Target, a DUF3024 domain-containing protein from Ferrovum myxofaciens: MERYPHPNEVDFKRIQKKLSERCRYRYVSPEVHSIPGGYEVRSPCCSRNIDKTGGTIDIARIEFNRESGTWQLYRKDHSHGTWCLESEFETLPLLLTVLNQDKHRKFWP

Starting binder, a nanobody (VHH) of 113 residues: EVQLVESGGGVVQPGGSLRLSCVASRISYDLYAMAWYRQTPGNQRDWLATILGDTITIYADSVKGRFTVSRDNAKNTVYLQMNSLRPEDTALYYCRDHFTGYWGQGTLVTVSS

Structure prediction before any mutation:
């Protein structure tokens, strides 16, 4: 059996639980999706001007870099459709705290 | 171009205390996520503590309960209060801005009798 460090069930549930504690919109929950090497966070979008499909909008991508031993936080550049590395953190709880607070409004609409 | 300058290092006896300072200059934005690291020769830099905004602090297990990170936004300064120092705390100590990735030059702490 082949086991990869990410995605995995433990960290998926940690991400899901931590993001659900964000109290911005009580009836709008972010979605967490496993991807090769990590996790993607998406949120329902209420504005058709932001998301023309009327579905979900990409918020963040979370990956673990085994060489550096750090967690990488990516922001979605919606203008170019690309993921941009925002920062690296030594622990997942630190990354998730930064993502939830979003002090500079870089992630959540 | 953020410039970070650490200070407050020196020689202390085991069980002693030191307070390190990290002064930031050339700031065009709020220094939201500031951290302290240390490095011994031949090793990678070890993360010690991070302060987010004014109140949220996160510590590595090796220093939890002994080190305290704080900040004074009026002075653009982040502090590391180090108590109950041990010989294994001897290292070059750095501060870092998580978002810009800039490092200071470091300040040396030596713990010996």
């Amino acid at each position: 059996m082949e086991r990869y460090p990410h995605p995995n069930e433990v960290d998926f549930k940690r991400i899901q639980k931590k993001l659900s504690e964000r109290c911005r919109y009580r009836y709008v929950s972010p979605e967490v999706h496993s991807i090769p090497g990590g996790y993607e966070v998406r949120s329902p979008c209420c504005s058709r001007n932001i998301d023309k499909t009327g579905g979900t909008i990409d918020i963040a991508r979370i990956e673990f870099n085994r060489e550096s031993g750090t967690w990488q936080l990516y922001r979605k550049d919606h203008s170019h459709g690309t993921w941009c590395l925002e920062s690296e953190f030594e622990t997942l709880p630190l990354l998730l705290t930064v993502l939830n607070q979003d002090k500079h409004r870089k992630f959540w609409p | 171009e953020v410039q970070l300058v650490e200070s407050g290092g020196g020689v202390v006896q085991p069980g002693g205390s030191l307070r390190l300072s990290c002064v930031a200059s050339r700031i065009s934005y709020d220094l939201y996520a500031m951290a302290w690291y240390r490095q011994t020769p031949g090793n990678q830099r070890d993360w010690l503590a991070t302060i987010l905004g004014d109140t949220i602090t996160i510590y590595a297990d090796s220093v939890k309960g002994r080190f305290t990170v704080s900040r004074d936004n009026a002075k653009n300064t982040v502090y590391l209060q180090m108590n109950s120092l041990r010989p294994e705390d001897t290292a070059l100590y750095y501060c870092r801005d998580h978002f810009t990735g800039y490092w200071g030059q470091g300040t040396l702490v030596t713990v010996s009798s």

The site on the target took in a strand (E86 to F89), a loop (E90, T91), one face of a helix (P93, L94, T97, V98, Q101) and the loop beyond it (K103, H104). The binder's CDR1 faced the far end of the helix, CDR2 lay along it, and CDR3 met the strand, while its framework residues Y37 and W47 sat against the first loop. Numbering is sequential along each chain and follows no antibody scheme.

All structures and binding effects described here were computed, and none was measured. Each variant was built on the best design so far, the incumbent, and compared with it.

## Variant 1: T50->S

The binder's T50, in CDR2, rested against target L94. With T50->S in place, the target was predicted to be engaged about as well as by the incumbent, which stayed. Serine, a methyl group smaller, only grazed L94. Binder W47 picked up contact with that leucine, while binder H98 lost its hydrogen bond to the target's E88 backbone. The methyl seemed dispensable, perhaps because W47 made up for it.

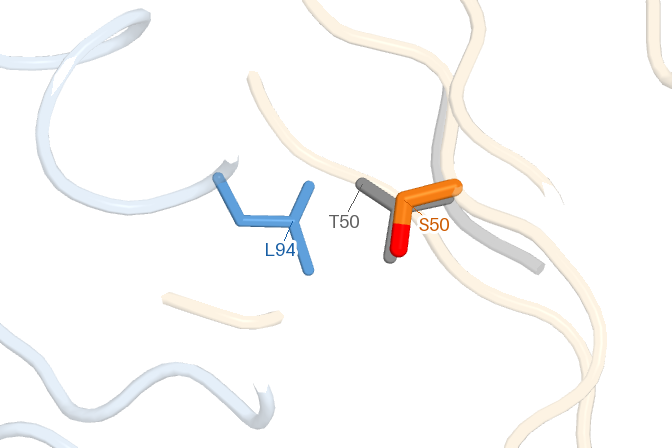
T50->S beside target L94, with the old side chain in gray, the new one in orange and target residues in blue. Throughout, dashed lines are the polar contacts of just the one model drawn; a bond that most other predictions lack is treated as absent in the text.

## Variant 2: D30->P

In CDR1, binder D30 formed a salt bridge with target K103. Given D30->P, the binder was expected to bind far worse, and the swap was dropped. No reliable pose emerged. Proline both removes the charge and constrains the backbone, and either could have been responsible.

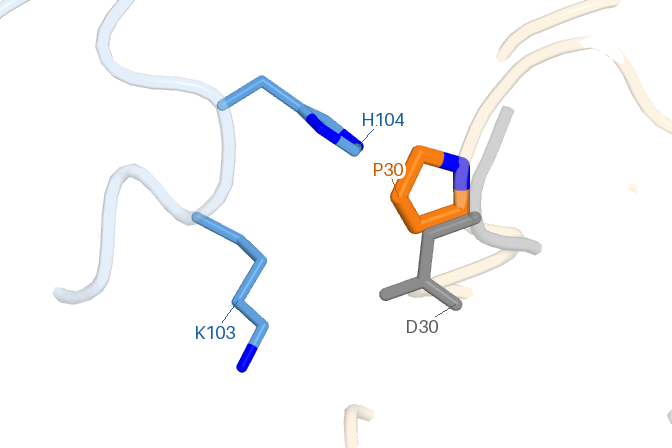
D30->P with target K103 and H104.

## Variant 3: D30->S

The same salt-bridging aspartate was replaced with a small, neutral, polar residue. Per the model, binding after D30->S moved sharply downward, so D30 stayed. The binder again could not be placed with confidence. Serine imposes none of proline's backbone restrictions, which pointed to the lost charge pairing with target K103 as the shared cause.

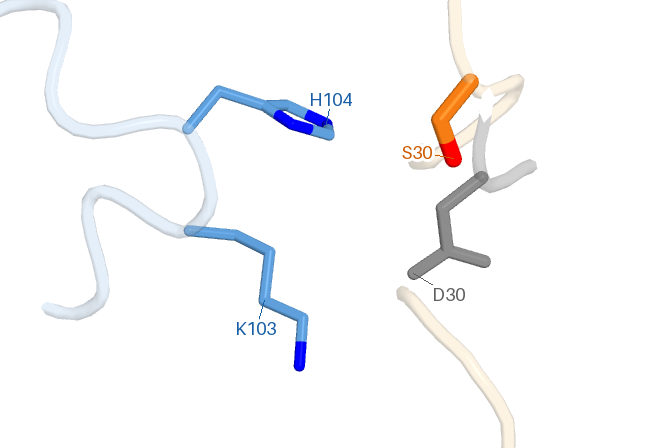
D30->S with target K103 and H104.

## Variant 4: H98->Q

Binder H98, in CDR3, hydrogen-bonded to target S87 through its own backbone, bonded to the backbone of E88, and leaned on F89. The status of H98->Q was diminished predicted affinity, and it was set aside. The pose was uncertain. Glutamine can make hydrogen bonds, but its longer, more flexible arm may have presented them poorly to the strand.

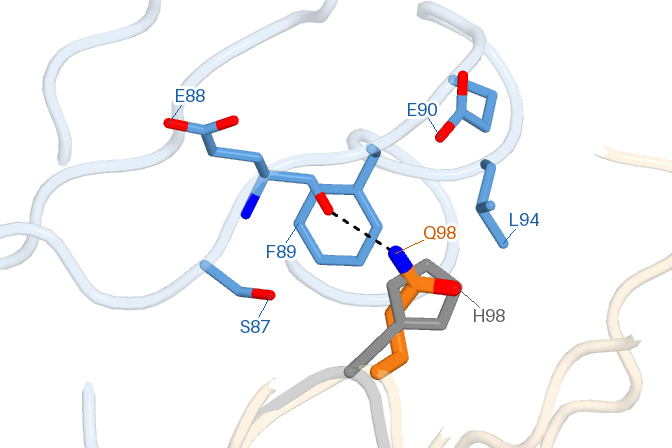
H98->Q with target S87, E88, F89, E90 and L94.

## Variant 5: I58->K

Binder I58, in CDR2, made a hydrophobic contact with target L94. Once I58->K was made, the modelled interaction was severely undermined, and the incumbent held. There was no dependable pose to inspect. Lysine's length or positive charge may have suited this spot badly, although the acidic E88 and E90 elsewhere in the site might have suggested otherwise.

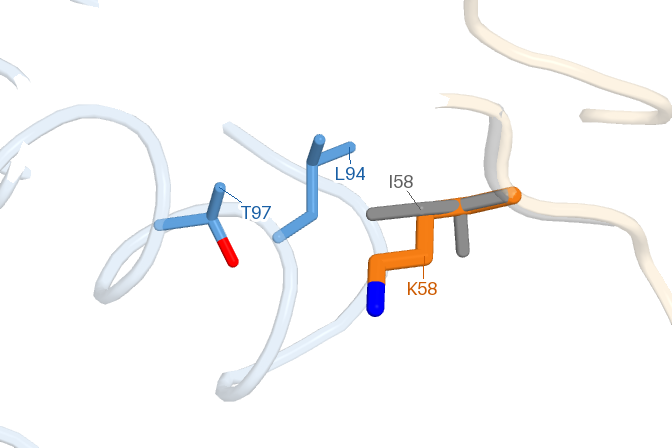
I58->K laid onto the earlier design's pose, with target L94 and T97.

## Variant 6: D30->L + T50->L

Leucines replaced binder D30, the partner of target K103, and binder T50, which touched target L94. With D30->L + T50->L in place, the target was predicted to be engaged worse than by the incumbent, and neither swap was kept. No trustworthy pose resulted. Losing the salt bridge could have been enough, so the pair said little about leucine at position 50.

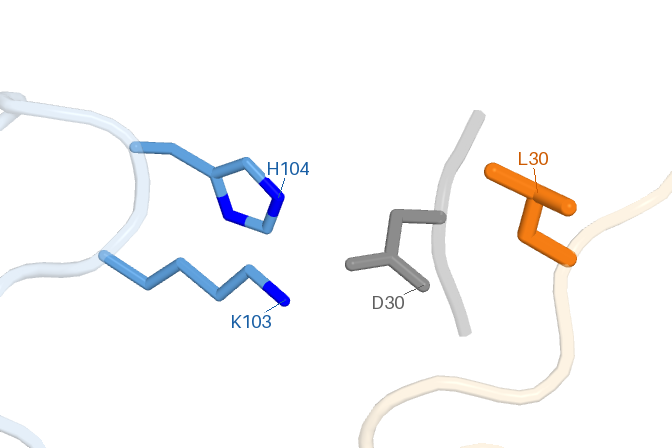
D30->L laid onto the earlier design's pose, with target K103 and H104.

## Variant 7: I58->E

The binder's isoleucine against target L94 was exchanged for an acidic residue. Given I58->E, the binder was expected to bind far better, and this variant became the incumbent. E58 still lay against L94, presumably through the carbon stretch of its side chain. That contact alone did not explain the gain. The contrast with lysine suggested that the sign of the charge mattered, or that glutamate better suited the polar edge of the site near target T91.

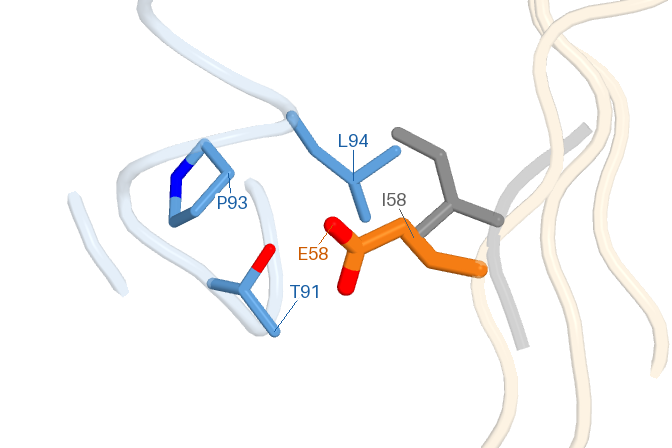
I58->E with target T91, P93 and L94.

## Variant 8: Y32->R

Binder Y32, in CDR1, nestled against target V98, Q101 and K103 and hydrogen-bonded to Q101. Per the model, binding after Y32->R fell steeply, and the tyrosine was retained. The model settled on no convincing arrangement. Arginine gave up the aromatic ring and would have brought a positive charge close to K103, both plausible costs.

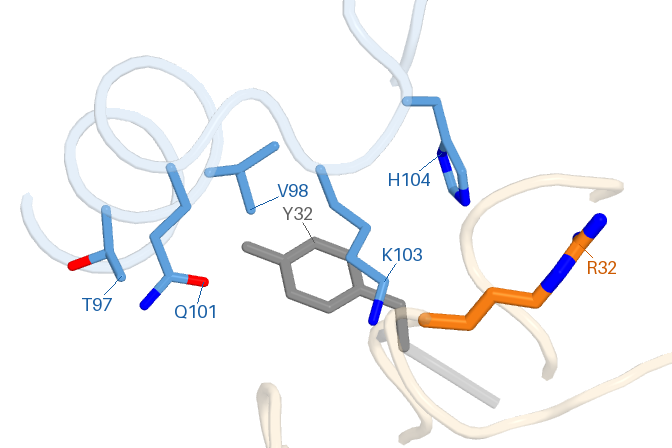
Y32->R laid onto the earlier design's pose, with target T97, V98, Q101, K103 and H104.

## Variant 9: Y32->F

This swap removed only the hydroxyl from the binder tyrosine that touched target V98, Q101 and K103. The status of Y32->F was reduced predicted affinity, so the incumbent stood. Phenylalanine kept contact with all three residues but lost the hydrogen bond to Q101, the likely source of the decline. The drop was smaller than with arginine, suggesting that ring and hydroxyl each contributed.

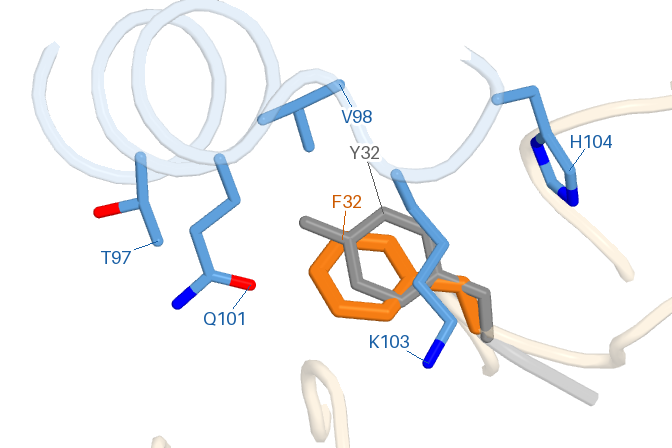
Y32->F with target T97, V98, Q101, K103 and H104.

## Variant 10: M34->I + H98->N

Binder M34, in CDR1, had no steady contact with the target, whereas binder H98 bonded to target S87 and the E88 backbone and touched F89. Once M34->I + H98->N was made, the modelled interaction was strengthened, and both swaps passed into the new incumbent.

I34 also made no steady target contact. N98 no longer bonded to S87, but it kept the bond to the E88 backbone and the contact with F89, and added a backbone-to-backbone bond with E88 and a hydrogen bond to E90. Elsewhere, binder T50 gained a hydrogen bond to E90 and binder F99 reached F89, while binder Y32 and I56 drew away from target V98 and T97, respectively. Asparagine, shorter than glutamine, may have let CDR3 settle closer along the strand. Neither swap was tested alone, however, and I34 could have helped by shaping the binder from within.

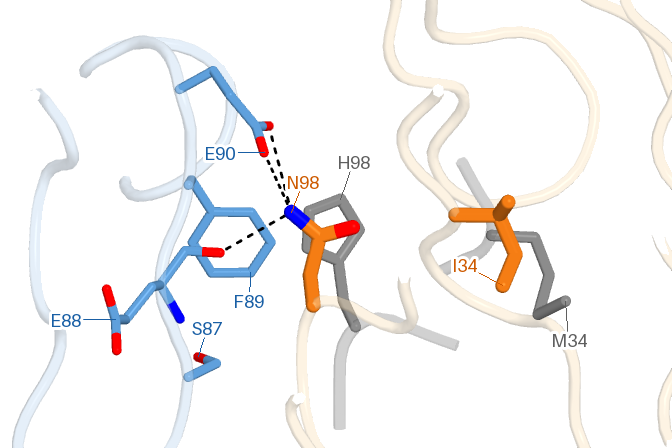
M34->I + H98->N with target S87, E88, F89 and E90.

## Variant 11: D30->G + L52->D

Binder D30 paired with target K103, and binder L52, in CDR2, covered L94, T97 and V98 on the target helix. With D30->G + L52->D in place, predicted engagement was far poorer than the incumbent's, and both swaps were discarded. No firm pose was found. The pair removed a salt bridge and put a charge against a largely hydrophobic patch, and the two effects could not be separated.

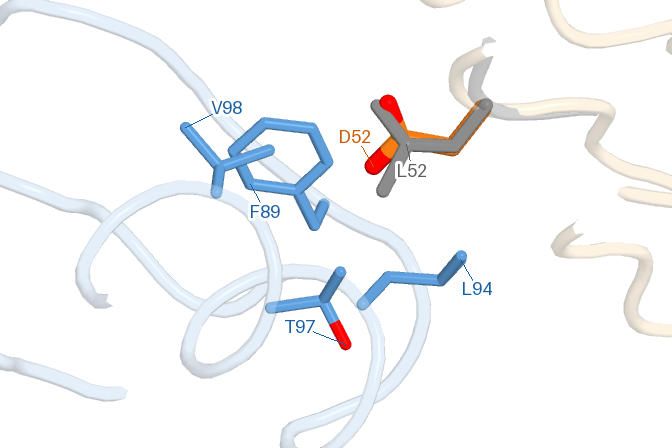
L52->D laid onto the earlier design's pose, with target F89, L94, T97 and V98.

## Variant 12: L52->E

Here the binder's leucine over target L94, T97 and V98 was changed on its own. Given L52->E, the binder was expected to bind far worse, and the swap went no further. The pose was unreliable. A carboxylate in the middle of this patch would probably have had to shed its water without finding a charged partner. The residue favored at position 58 did not suit position 52, although both bordered L94.

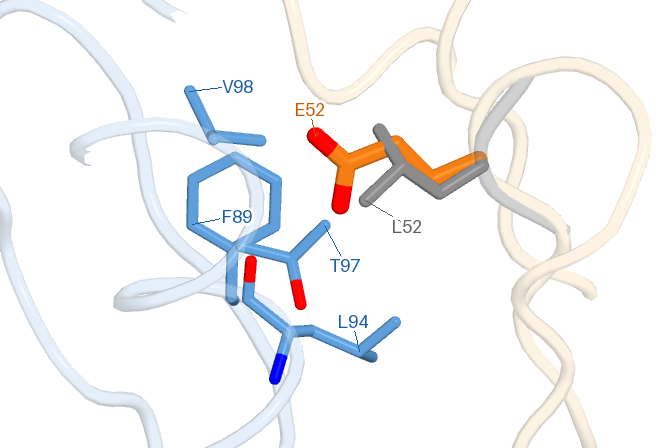
L52->E laid onto the earlier design's pose, with target F89, L94, T97 and V98.

## Variant 13: L52->H + N98->T

Binder L52 lay on the target helix, and binder N98 hydrogen-bonded to target E88 and E90 while touching F89. Per the model, binding after L52->H + N98->T moved far downward, leaving the incumbent unchanged. The complex could not be modelled with confidence. Histidine may have been too polar or bulky for the helix patch, and threonine lacks asparagine's amide, but neither could be blamed individually.

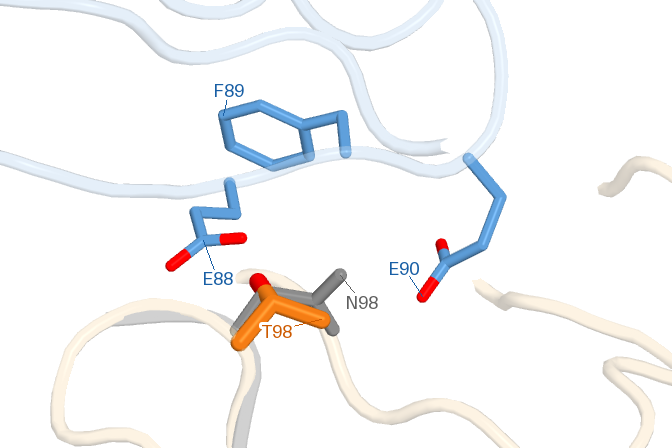
N98->T laid onto the earlier design's pose, with target E88, F89 and E90.

## Variant 14: F99->N

Binder F99, in CDR3, spanned strand and helix, touching target E86, S87, F89 and V98. The status of F99->N was greatly diminished predicted affinity, and it was rejected. Asparagine merely brushed E86, S87 and F89 and no longer reached V98. Binder E58 also lost a contact it had by then made with target T91. A small polar side chain apparently could not fill the space the ring had occupied.

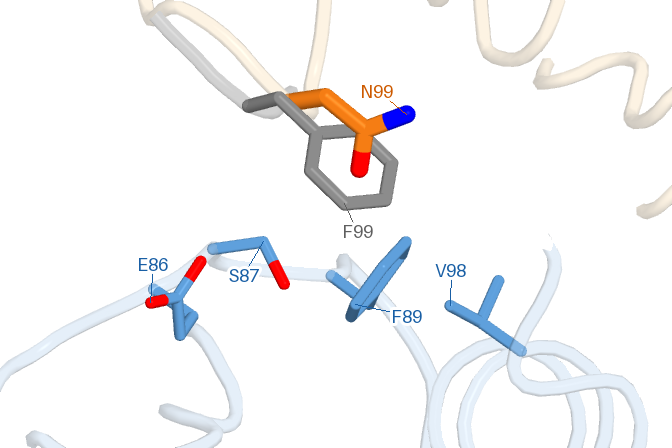
F99->N with target E86, S87, F89 and V98.

## Variant 15: I56->K

Binder I56, in CDR2, was only in glancing contact with target L94, T97 and Q101. Once I56->K was made, the modelled interaction was roughly preserved, and the incumbent kept its place. K56 lay against T97, and binder L52 gained contact with target F89. Position 56 was probably exposed enough for the lysine's charge to remain in water.

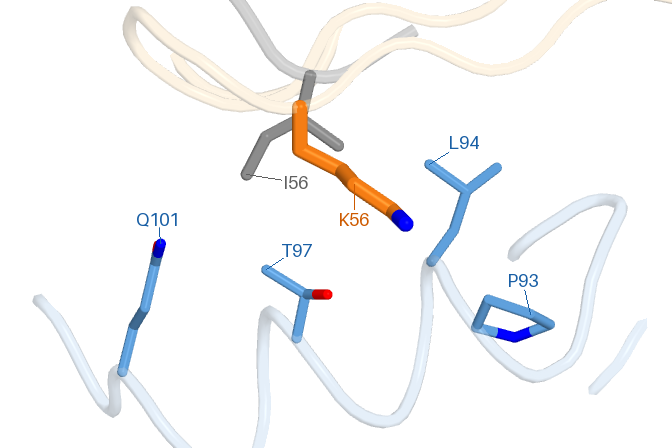
I56->K with target P93, L94, T97 and Q101.

## Variant 16: L52->V

The binder's leucine on target L94, T97 and V98 was shortened by one carbon. With L52->V in place, the target was predicted to be engaged better, and the variant took over as incumbent. V52 itself touched only V98, but binder Y32 regained V98 and binder I56 regained T97. A smaller side chain that stayed hydrophobic may have let its neighbors close in on the helix, so that fewer contacts at one position gave a better overall fit.

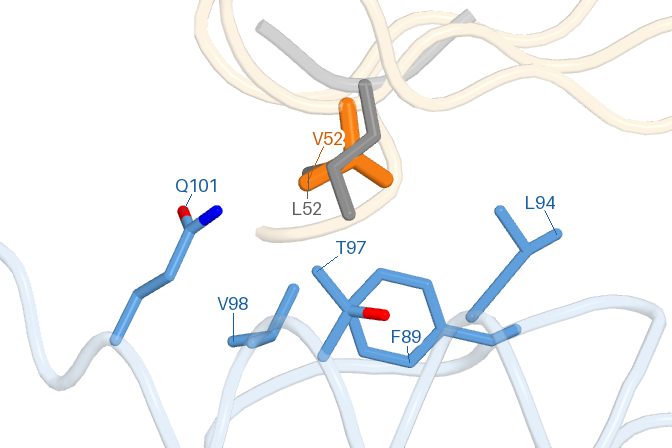
L52->V with target F89, L94, T97, V98 and Q101.

## Variant 17: T50->I

Binder T50 now hydrogen-bonded to target E90 as well as touching L94. Given T50->I, the binder was expected to bind far worse, and the threonine stayed. No credible pose was obtained. Isoleucine removes the hydroxyl and adds bulk beside an acidic residue. Together with the earlier tolerance of serine, this suggested that the position needed a small side chain, preferably one with a hydroxyl.

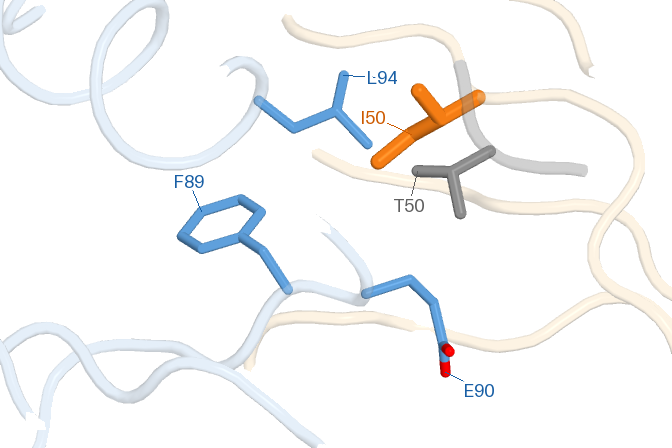
T50->I with target F89, E90 and L94.

## Variant 18: V52->R

Binder V52 sat against target V98. Per the model, binding after V52->R dropped steeply, and the valine was kept. The binder's placement became uncertain. Arginine was probably too long and too polar for the spot. Since glutamate had also fared badly here, the patch seemed to resist charge of either sign.

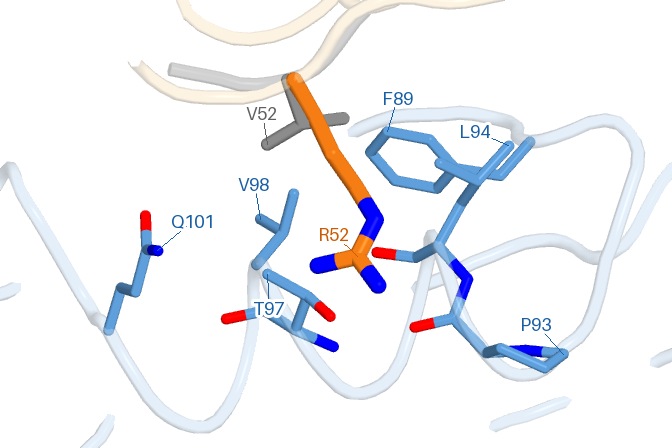
V52->R laid onto the earlier design's pose, with target F89, P93, L94, T97, V98 and Q101.

## The best design

The best design overall was variant 16, carrying M34->I + L52->V + I58->E + H98->N. It was predicted to bind far better than the starting nanobody, and its interface was modelled with confidence. In that structure, binder E58 hydrogen-bonded to target T91 while lying against T91 and L94, and binder D30 added a hydrogen bond to target H104.

Final sequence: EVQLVESGGGVVQPGGSLRLSCVASRISYDLYAIAWYRQTPGNQRDWLATIVGDTITEYADSVKGRFTVSRDNAKNTVYLQMNSLRPEDTALYYCRDNFTGYWGQGTLVTVSS

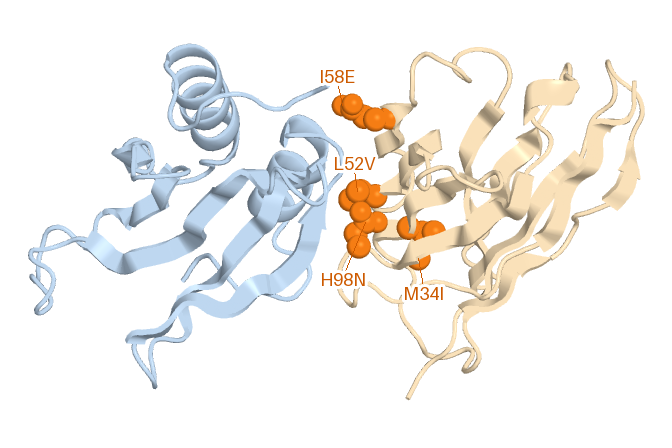
The final complex, with the target in pale blue, the binder in pale orange and the side chains that differ from the start as orange spheres.

## What this target wants

At the far end of the helix, the predictions favored aspartate at binder position 30, to pair with target K103, and tyrosine at 32, with its ring against V98 and K103 and its hydroxyl bonded to Q101. Along the helix they favored a compact hydrophobic residue at 52, valine over leucine, and glutamate at 58 beside target T91 and L94. Binder position 56 was more forgiving and accepted lysine.

Toward the strand, they favored a small hydroxyl-bearing residue at binder position 50, near target E90, and phenylalanine at 99 to span strand and helix. Asparagine at 98 bonded to target E88 and E90, though its predicted benefit was seen only together with I34. The binder's Y37 and W47 stayed against the E90 and T91 loop but were never varied.

The predictions argued against removing the acid at binder position 30, giving up the ring or hydroxyl at 32, and shrinking 99 to a small polar residue. They also disfavored a bulky hydrophobic residue at 50, either charge at 52, lysine at 58 and glutamine at 98.